# Swapping interface residues on a minibinder against a Corynebacterium DUF2190 domain-containing protein

Target sequence: MHYTNQAKDLFNPGTDLTAAASAPVAGKTFVTISGAPTRGLFQVATATPGTTALGVAKYDAATGDLVGIARGHRIITVTAGEALPAGTTVQVGTNGQAVALTDGTPVGITMDTAAAGTDCYIALR

Starting binder, 80 residues: HHLSSLSLLMLKIIEEIYELTAEIIKKNSDPEENIQFFDSVAHSIMDQVLDIVDEDDEEDQLFFNEAKKIQNKYFDLIFQ

Co-folded model of the target and the binder:
Amino acid sequence: MHYTNQAKDLFNPGTDLTAAASAPVAGKTFVTISGAPTRGLFQVATATPGTTALGVAKYDAATGDLVGIARGHRIITVTAGEALPAGTTVQVGTNGQAVALTDGTPVGITMDTAAAGTDCYIALR
Amino acid sequence: HHLSSLSLLMLKIIEEIYELTAEIIKKNSDPEENIQFFDSVAHSIMDQVLDIVDEDDEEDQLFFNEAKKIQNKYFDLIFQ
């Protein structure tokens, strides 16, 4: 018998994802997987500086609450952790905020200039 | 502060959508289909809520927070 060895989508591709916050999460910041799924939802927390991210939290969530995650090819607001000129490749900074790429993992490109602490439109990688 | 009549109506509609979602999930035995369906409903509702709220408007923030509480409440009720 030939097996197709097929992959299966768990959640709809190209859409937002609902996740469970394992720690307090601020909207407009990068998040990543923080543990095994609970009750079928992936767990997320603020992404560690310089590492990869699952996506961007779309709003604030307390520990244990659900949070919407913007993922994949899109332009969304992320808090700038420093002043960022338009066209800057960014990595995750402190508190999941966007900072200019140095030696971390690139997570997006700025679509406009943003001052430190303000919303920055970022095309997510 | 008080939510407007429109905001209260919108929250009632959101609760009715989640009540229907719970009824549908109750009749289906596939847990992956159920969480996928809940996820689709949840993020669709919150996207629509986020499209209409002003993050600097106090009443809009009260409305948003109530919508978020409903999302969390029904997740717990459906997926104990």

The site on this DUF2190 protein spanned strands and loops, mixing hydrophobic side chains (Leu10, Phe11, Leu41, Tyr59, Leu66) with polar and charged ones (Asp16, Thr18, Lys28, Arg39, Lys58, Asp65). The starting binder met it with its second and third helices and the loop between them. All structures and effects on binding here came from computational prediction, and none was measured.

Each variant was built on and compared with the reference, meaning the best design up to then. Swaps always refer to the binder, and target residues are labelled as such.

## Variant 1

Honestly, the Ile35Phe/Phe38Tyr/Met46Gln/Phe79Tyr mutant looked like a big step backward in predicted binding. No reliable bound arrangement emerged. In the starting design, Ile35 lay against target Gly40 and Leu41, Phe38 against target Leu66, and Met46 against target Tyr59, while Phe79 grazed target Arg39. Adding bulk at one hydrophobic contact and polarity at others may have spoiled the fit.

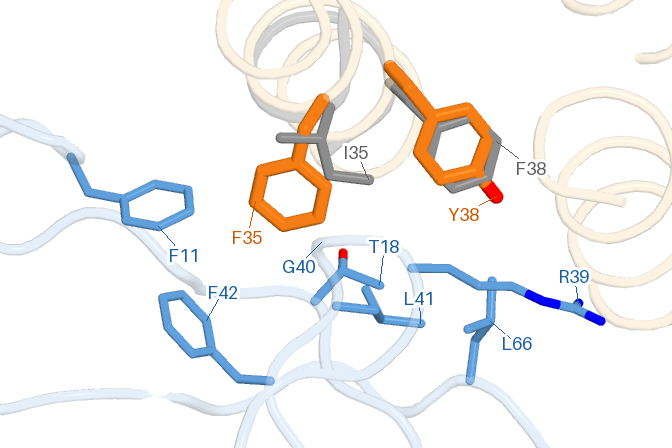
Ile35Phe and Phe38Tyr near target Gly40, Leu41 and Leu66, with old side chains gray, new ones orange and target residues blue. Dashes in these pictures mark polar contacts in a single prediction; the description keeps to bonds found in a majority of the models.

## Variant 2

Basically, Ile17Arg/Asp39Glu/His43Thr/Gln71Met pushed predicted binding upward. On helix 2, the longer Glu39 kept Asp39's contact with target Phe11 and its hydrogen bond to the backbone of target Thr18. It gave up the bond to that threonine's side chain but reached target Leu17 and Leu41. Thr43 traded histidine's bond to the target Asp16 backbone for bonds to both the backbone and side chain of target Thr18.

On helix 3, Met71 stayed against target Leu66 without glutamine's hydrogen bond to target Tyr59. Arg17, on helix 1, made no lasting contact. Elsewhere, Phe38 loosened from target Leu66 and Asn72 lost its bond to target Asp65. Better packing and hydrogen bonding around target Thr18 plausibly outweighed those losses, though no swap was tested alone. This became the reference.

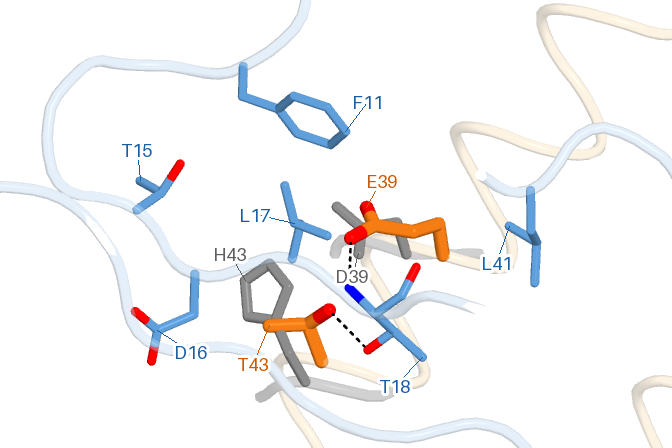
Asp39Glu and His43Thr with target Phe11, Asp16, Leu17, Thr18 and Leu41.

## Variant 3

The modelled interaction between the target and the Ile35Trp/Phe38Gln/Thr43Asn/Glu55Asp variant suffered badly. Trp35 hydrogen-bonded to the backbone of target Gly40 and reached target Phe42, but left target Leu41. Asn43 bonded to the backbone of target Asp16 in place of that of target Thr18. In the loop, Asp55 lost glutamate's salt bridge to target Lys28, and Gln38 had no stable partner. Glu39 also slipped off target Leu17 and Leu41, and new contacts from Gln36 and Phe79 apparently could not compensate.

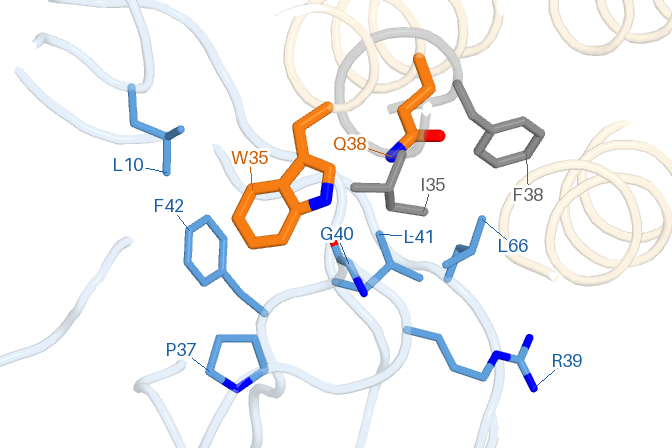
Ile35Trp and Phe38Gln near target Gly40, Leu41, Phe42 and Leu66.

## Variant 4

Honestly, Ile35Phe/Leu50Tyr/Phe75Lys/Phe79Ile looked like a step backward in the prediction. Phe75 had covered target Arg39, Leu41 and Leu66. Lys75 kept the leucines and bonded to the backbone of target Gly64, but left the arginine, perhaps through charge repulsion. Tyr50 kept only target Lys58, where leucine had also touched target Tyr59. Phe35 preserved isoleucine's contacts and Ile79 settled against target Arg39 and Leu41, but Asp76 lost its salt bridge to that arginine and Glu39 lost some packing.

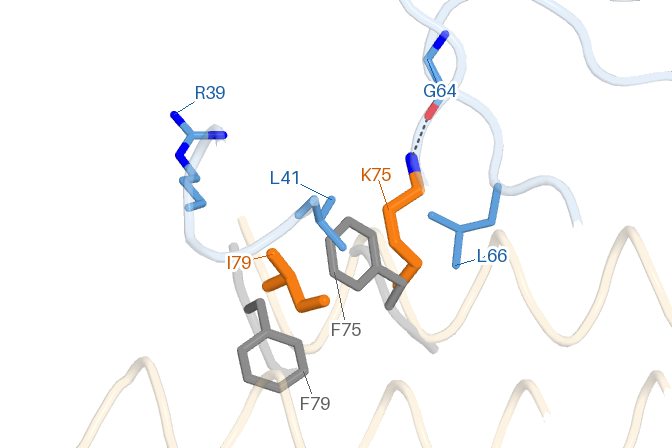
Phe75Lys and Phe79Ile with target Arg39, Leu41, Gly64 and Leu66.

## Variant 5

Basically, Glu39Asp/Thr43Pro/Phe64Leu/Met71Ala sent predicted binding sharply downward, with no dependable pose. Proline cannot make Thr43's side-chain hydrogen bonds and tends to kink a helix, so it was a natural suspect. The other swaps shortened side chains that had touched the target, including Phe64 at target Tyr59 and Met71 at target Leu66.

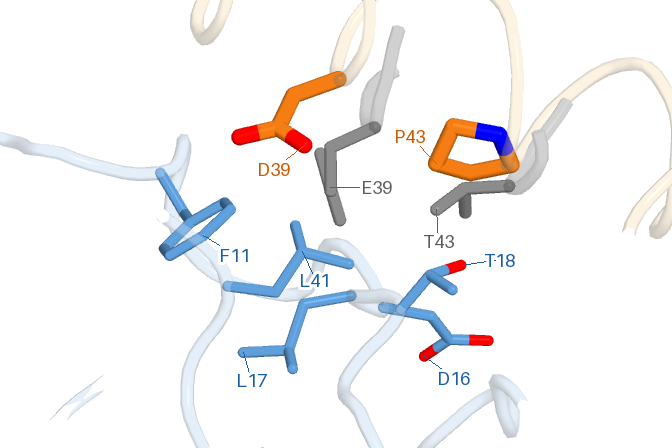
Glu39Asp and Thr43Pro, overlaid on the reference pose, near target Phe11, Asp16 and Thr18.

## Variant 6

The predicted interaction with the Glu39Met/Leu50Phe/Phe75Glu/Asp76Asn variant suffered heavily. Met39 touched target Thr18, Leu41 and Leu66, but lost target Phe11 and the backbone hydrogen bond. Glu75 formed a salt bridge with target Arg39 just as Asn76 gave one up, and it left target Leu41. Phe50, like tyrosine earlier, missed target Tyr59. The relocated salt bridge seemed a poor return for the lost packing.

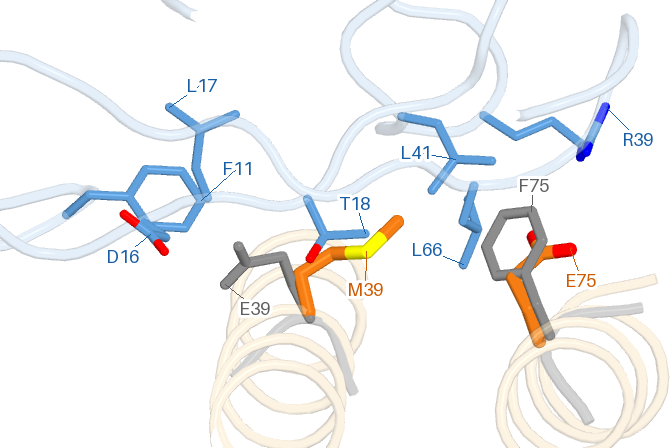
Glu39Met and Phe75Glu among target Phe11, Thr18, Arg39, Leu41 and Leu66.

## Variant 7

Honestly, the Met46Ala/Asn72Tyr/Asp76Glu/Gln80Glu mutant looked far weaker in the model, which could not place it with confidence. Alanine probably fell short of target Tyr59, and tyrosine was a bulky replacement for Asn72, which had hydrogen-bonded to the backbone of target Leu66. Two glutamates near target Arg39 made electrostatic sense but did not rescue the combination.

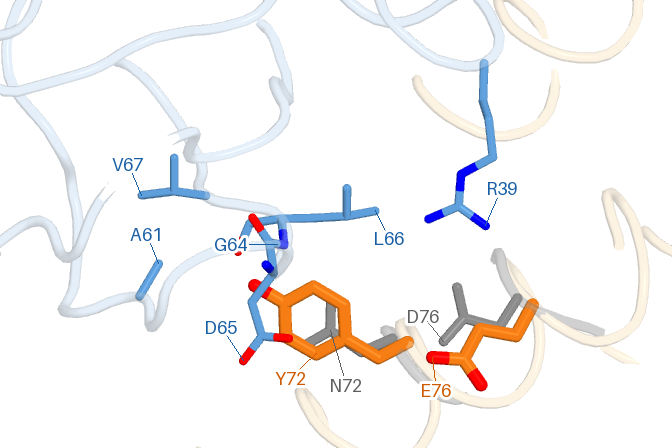
Asn72Tyr and Asp76Glu, overlaid on the reference pose, near target Arg39, Asp65 and Leu66.

## Variant 8

Basically, Phe38Ile/Met46Tyr/Phe64Tyr/Phe75Met drove computed binding steeply downward, and the docking became uncertain. Met46 and Phe64 had both rested on target Tyr59, so two tyrosines may have crowded it. Meanwhile, the swaps at 38 and 75 removed aromatic rings near target Leu66. Staying largely hydrophobic was not enough.

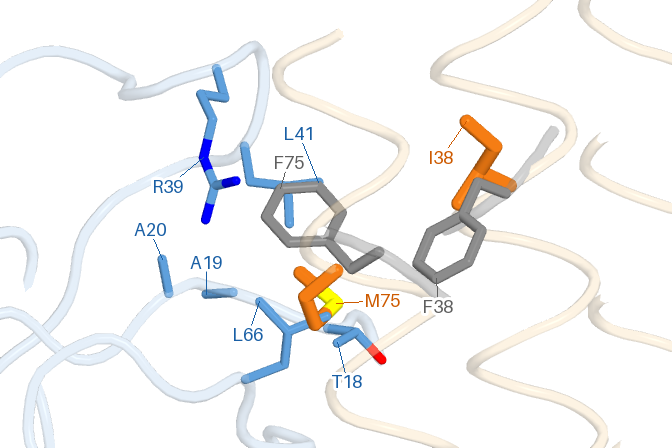
Phe75Met and Phe38Ile, overlaid on the reference pose, near target Arg39, Leu41 and Leu66.

## Variant 9

The modelled interaction between the target and the Glu39Phe/Asp47Glu/Leu50Phe/Phe75Val variant suffered. Phe39 behaved like the earlier methionine, gaining target Leu66 but losing target Phe11 and the bond to target Thr18. On helix 2, Glu47 exchanged aspartate's salt bridge with target Lys58 for a backbone bond to target Asp16, whose negative charge remained close. Phe50 again missed target Tyr59, and the small Val75 reached only target Leu66.

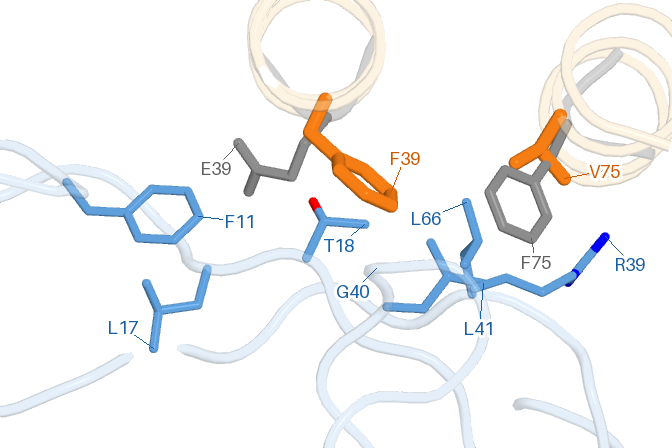
Glu39Phe and Phe75Val with target Phe11, Thr18, Arg39, Leu41 and Leu66.

## Variant 10

Honestly, Phe38Met/Asp47Glu/Met71Pro/Asn72Val looked like a major setback for predicted binding. No trustworthy complex formed. Proline likely distorted helix 3 where Met71 had met target Leu66, and valine next door had no polar group to replace Asn72's hydrogen bond. Asp47's salt bridge may also have gone.

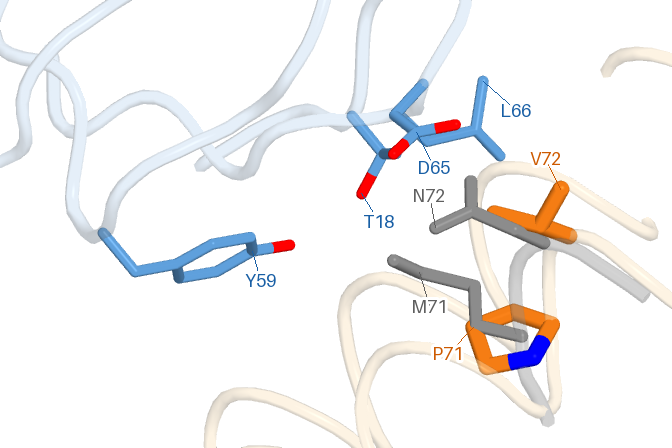
Asn72Val and Met71Pro, overlaid on the reference pose, near target Tyr59, Asp65 and Leu66.

## Variant 11

Basically, Asp47Gln/Phe64Thr/Lys68Phe/Asn72Val pushed predicted binding a long way down and left the pose unresolved. Lys68, on helix 3, had lain along target Tyr59 while bonding to the backbone of target Asp60. Phenylalanine could not supply that bond, nor valine the one from Asn72. Gln47 removed the charge paired with target Lys58, so the loss of several polar anchors was a plausible cause.

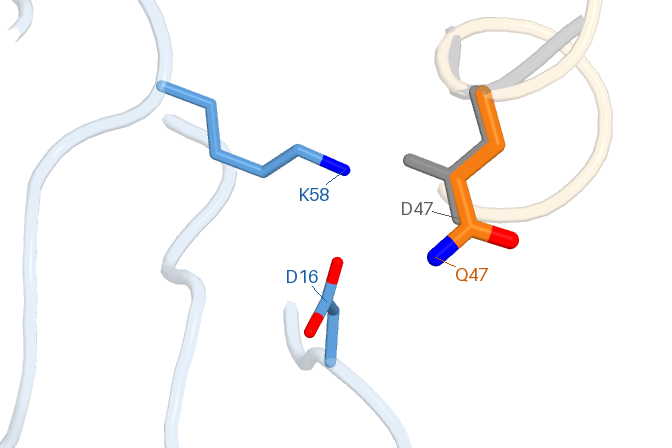
Asp47Gln, overlaid on the reference pose, beside target Asp16 and Lys58.

## Variant 12

The predicted interaction between the target and the Glu16Gln/Glu55Asp/Phe64Leu/Phe79Leu variant benefited. Leu79, near the end of helix 3, rested on target Arg39, which phenylalanine had only brushed. Asp55 kept the salt bridge to target Lys28 and remained near target Asp119. Leu64 let go of target Tyr59, Asp76 lost its salt bridge, and the binder's Gln16 stayed clear of the interface.

These contacts did not clearly explain the gain. Still, Glu55Asp and Phe64Leu had each appeared in a much poorer variant, a reminder that one swap cannot be judged from its group's result. This became the new reference.

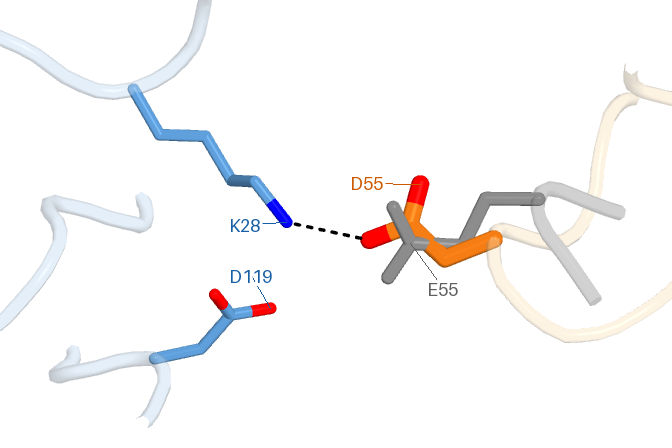
Glu55Asp with target Lys28 and Asp119.

## Variant 13

Honestly, the Glu39Asp/Met71Arg/Phe75Leu/Leu79Lys mutant looked like a large step backward computationally, with no credible pose. Met71 by now touched both target Tyr59 and Leu66, an awkward place for a charge, and Lys79 would have faced the positive target Arg39. Shortening residues 39 and 75 may also have uncovered target Leu41.

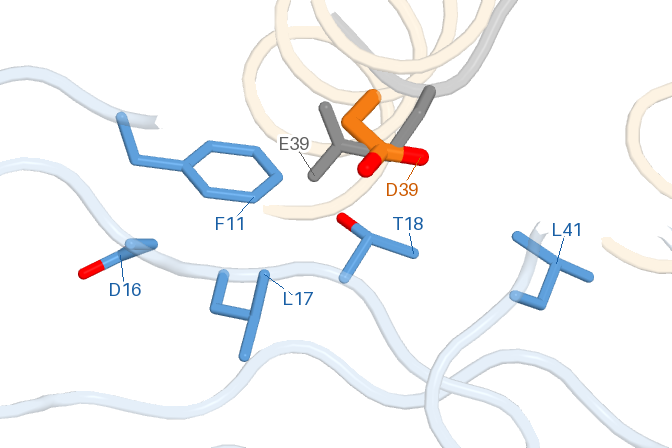
Glu39Asp near target Phe11, Thr18 and Leu41.

## Variant 14

Basically, Glu39Leu/Met46Ile/Leu62Glu/Leu64Phe pulled predicted binding far down. The binder shifted, with Leu39 touching target Leu41 and Leu66 but neither target Phe11 nor Thr18. Ile35 and Thr43 lost packing too. Ile46 and the restored Phe64 both met target Tyr59, while Glu62 stayed off the target. Glutamate's hydrogen bond may have helped hold helix 2 in register.

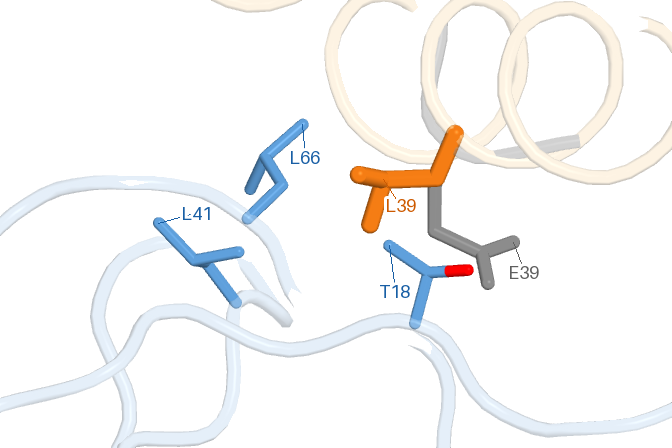
Glu39Leu near target Thr18, Leu41 and Leu66, with the old binder overlaid on the new pose.

## Variant 15

The computed interaction with the Asp47Ser/Asp55Asn/Lys68Arg/Phe75His variant suffered severely, and no pose was convincing. The first two swaps neutralized the partners of target Lys58 and Lys28. Arg68 kept its charge with a bulkier tip, and His75 offered a smaller, more polar ring to the target's leucines. Any of these could have contributed.

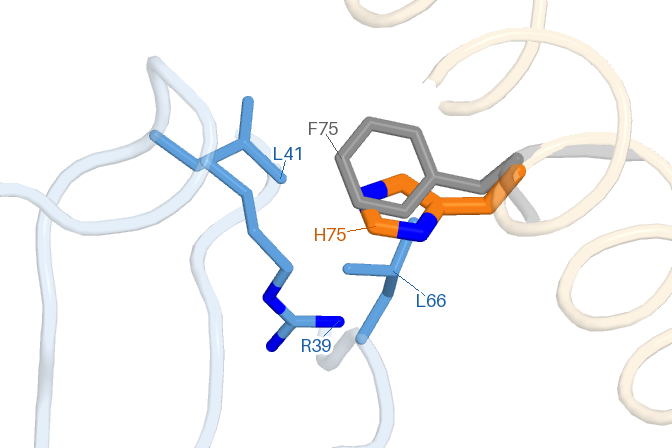
Phe75His, overlaid on the reference pose, near target Arg39, Leu41 and Leu66.

## Variant 16

Honestly, Ile35Leu/Ala42Pro/Asp47Lys/Leu79Val looked much worse in the prediction and found no settled placement. Ala42 had hardly touched target Thr18, but proline there probably disrupted helix 2. Lys47 turned an attraction to target Lys58 into likely repulsion. Both changes obscured any effect of the milder swaps at 35 and 79.

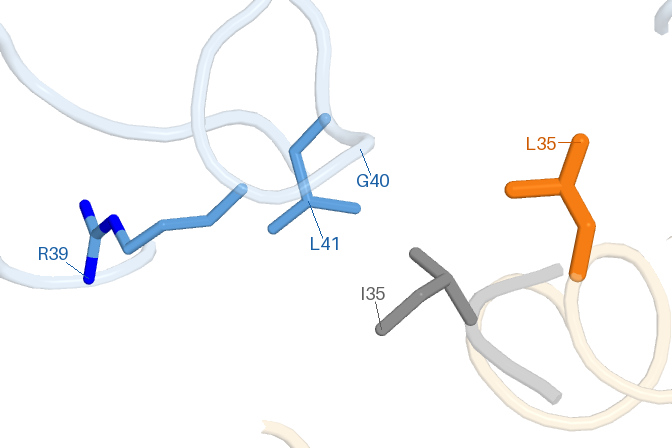
Ile35Leu, overlaid on the reference pose, near target Arg39, Gly40 and Leu41.

## Variant 17

Basically, Thr43Glu/Met46Phe/Met71Ala/Phe75Gln sent modelled binding strongly downward, without a reliable complex. Glu43 replaced a compact hydrogen-bonding residue with a negative charge beside target Asp16. Ala71 and Gln75 presumably stripped hydrophobic cover from target Leu66, and Phe46 put a rigid ring where flexible methionine had met target Tyr59.

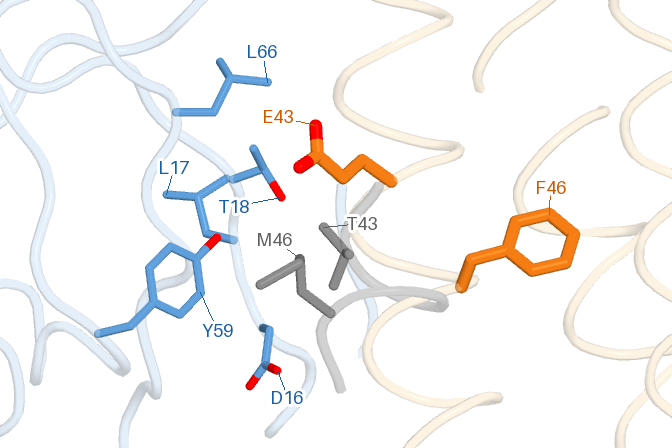
Thr43Glu and Met46Phe near target Asp16, Thr18 and Tyr59.

## Variant 18

The predicted interaction between the target and the Ile35Leu/Asn72Trp/Phe75Leu/Asp76Glu variant suffered greatly, and its binding mode was unclear. Tryptophan may have been too large for Asn72's spot against target Asp65 and Leu66. Leu75 offered less surface than phenylalanine and Leu35 reshaped the contact with target Leu41, while Asp76 had been only marginally involved.

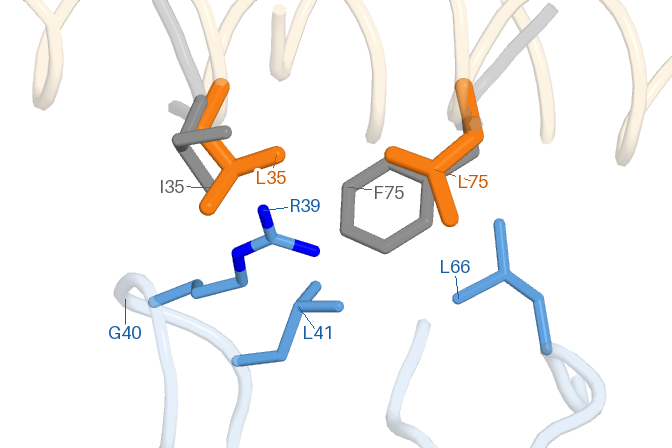
Phe75Leu and Ile35Leu near target Arg39, Gly40, Leu41 and Leu66.

## What the predictions favored for this target

The best design was variant 12, which carried Ile17Arg/Asp39Glu/His43Thr/Gln71Met plus Glu16Gln/Glu55Asp/Phe64Leu/Phe79Leu. Its interface was confidently modelled, and its predicted binding was far better than the starting design's.

Final binder: HHLSSLSLLMLKIIEQRYELTAEIIKKNSDPEENIQFFESVATSIMDQVLDIVDDDDEEDQLFLNEAKKIMNKYFDLILQ

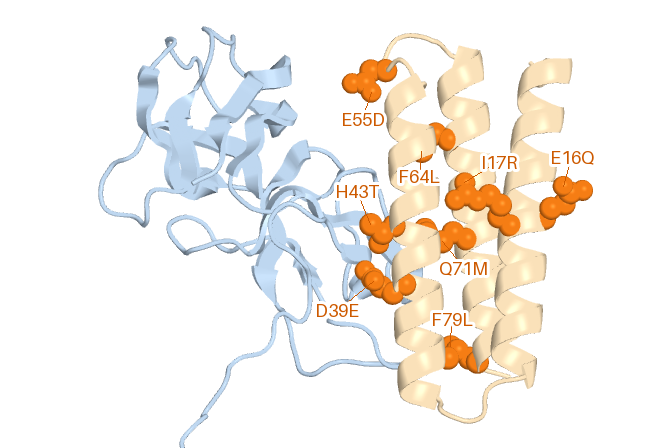
The final complex, with the target pale blue, the binder pale orange and side chains that differ from the start as orange spheres.

Because swaps always came in groups, these preferences are inferences. The predictions favored a polar anchor on helix 2, with Glu39 and a small hydrogen-bonding residue like Thr43 both engaging target Thr18. Lys68 and Asn72 added bonds to the backbone of target Asp60 and Leu66, while acidic residues at 47 and 55 paired with target Lys58 and Lys28.

For packing, they favored Ile35 against target Gly40 and Leu41, and non-aromatic hydrophobic side chains (Met46, Leu50, Met71) around target Tyr59. Phe75 spanned target Arg39, Leu41 and Leu66, and every variant that replaced it fared worse. Leu79 added cover on that arginine.

They disfavored hydrophobic replacements at 39, aromatics at 46, 50 and 72, proline within the contact helices, and positive charges facing target Arg39 or Lys58.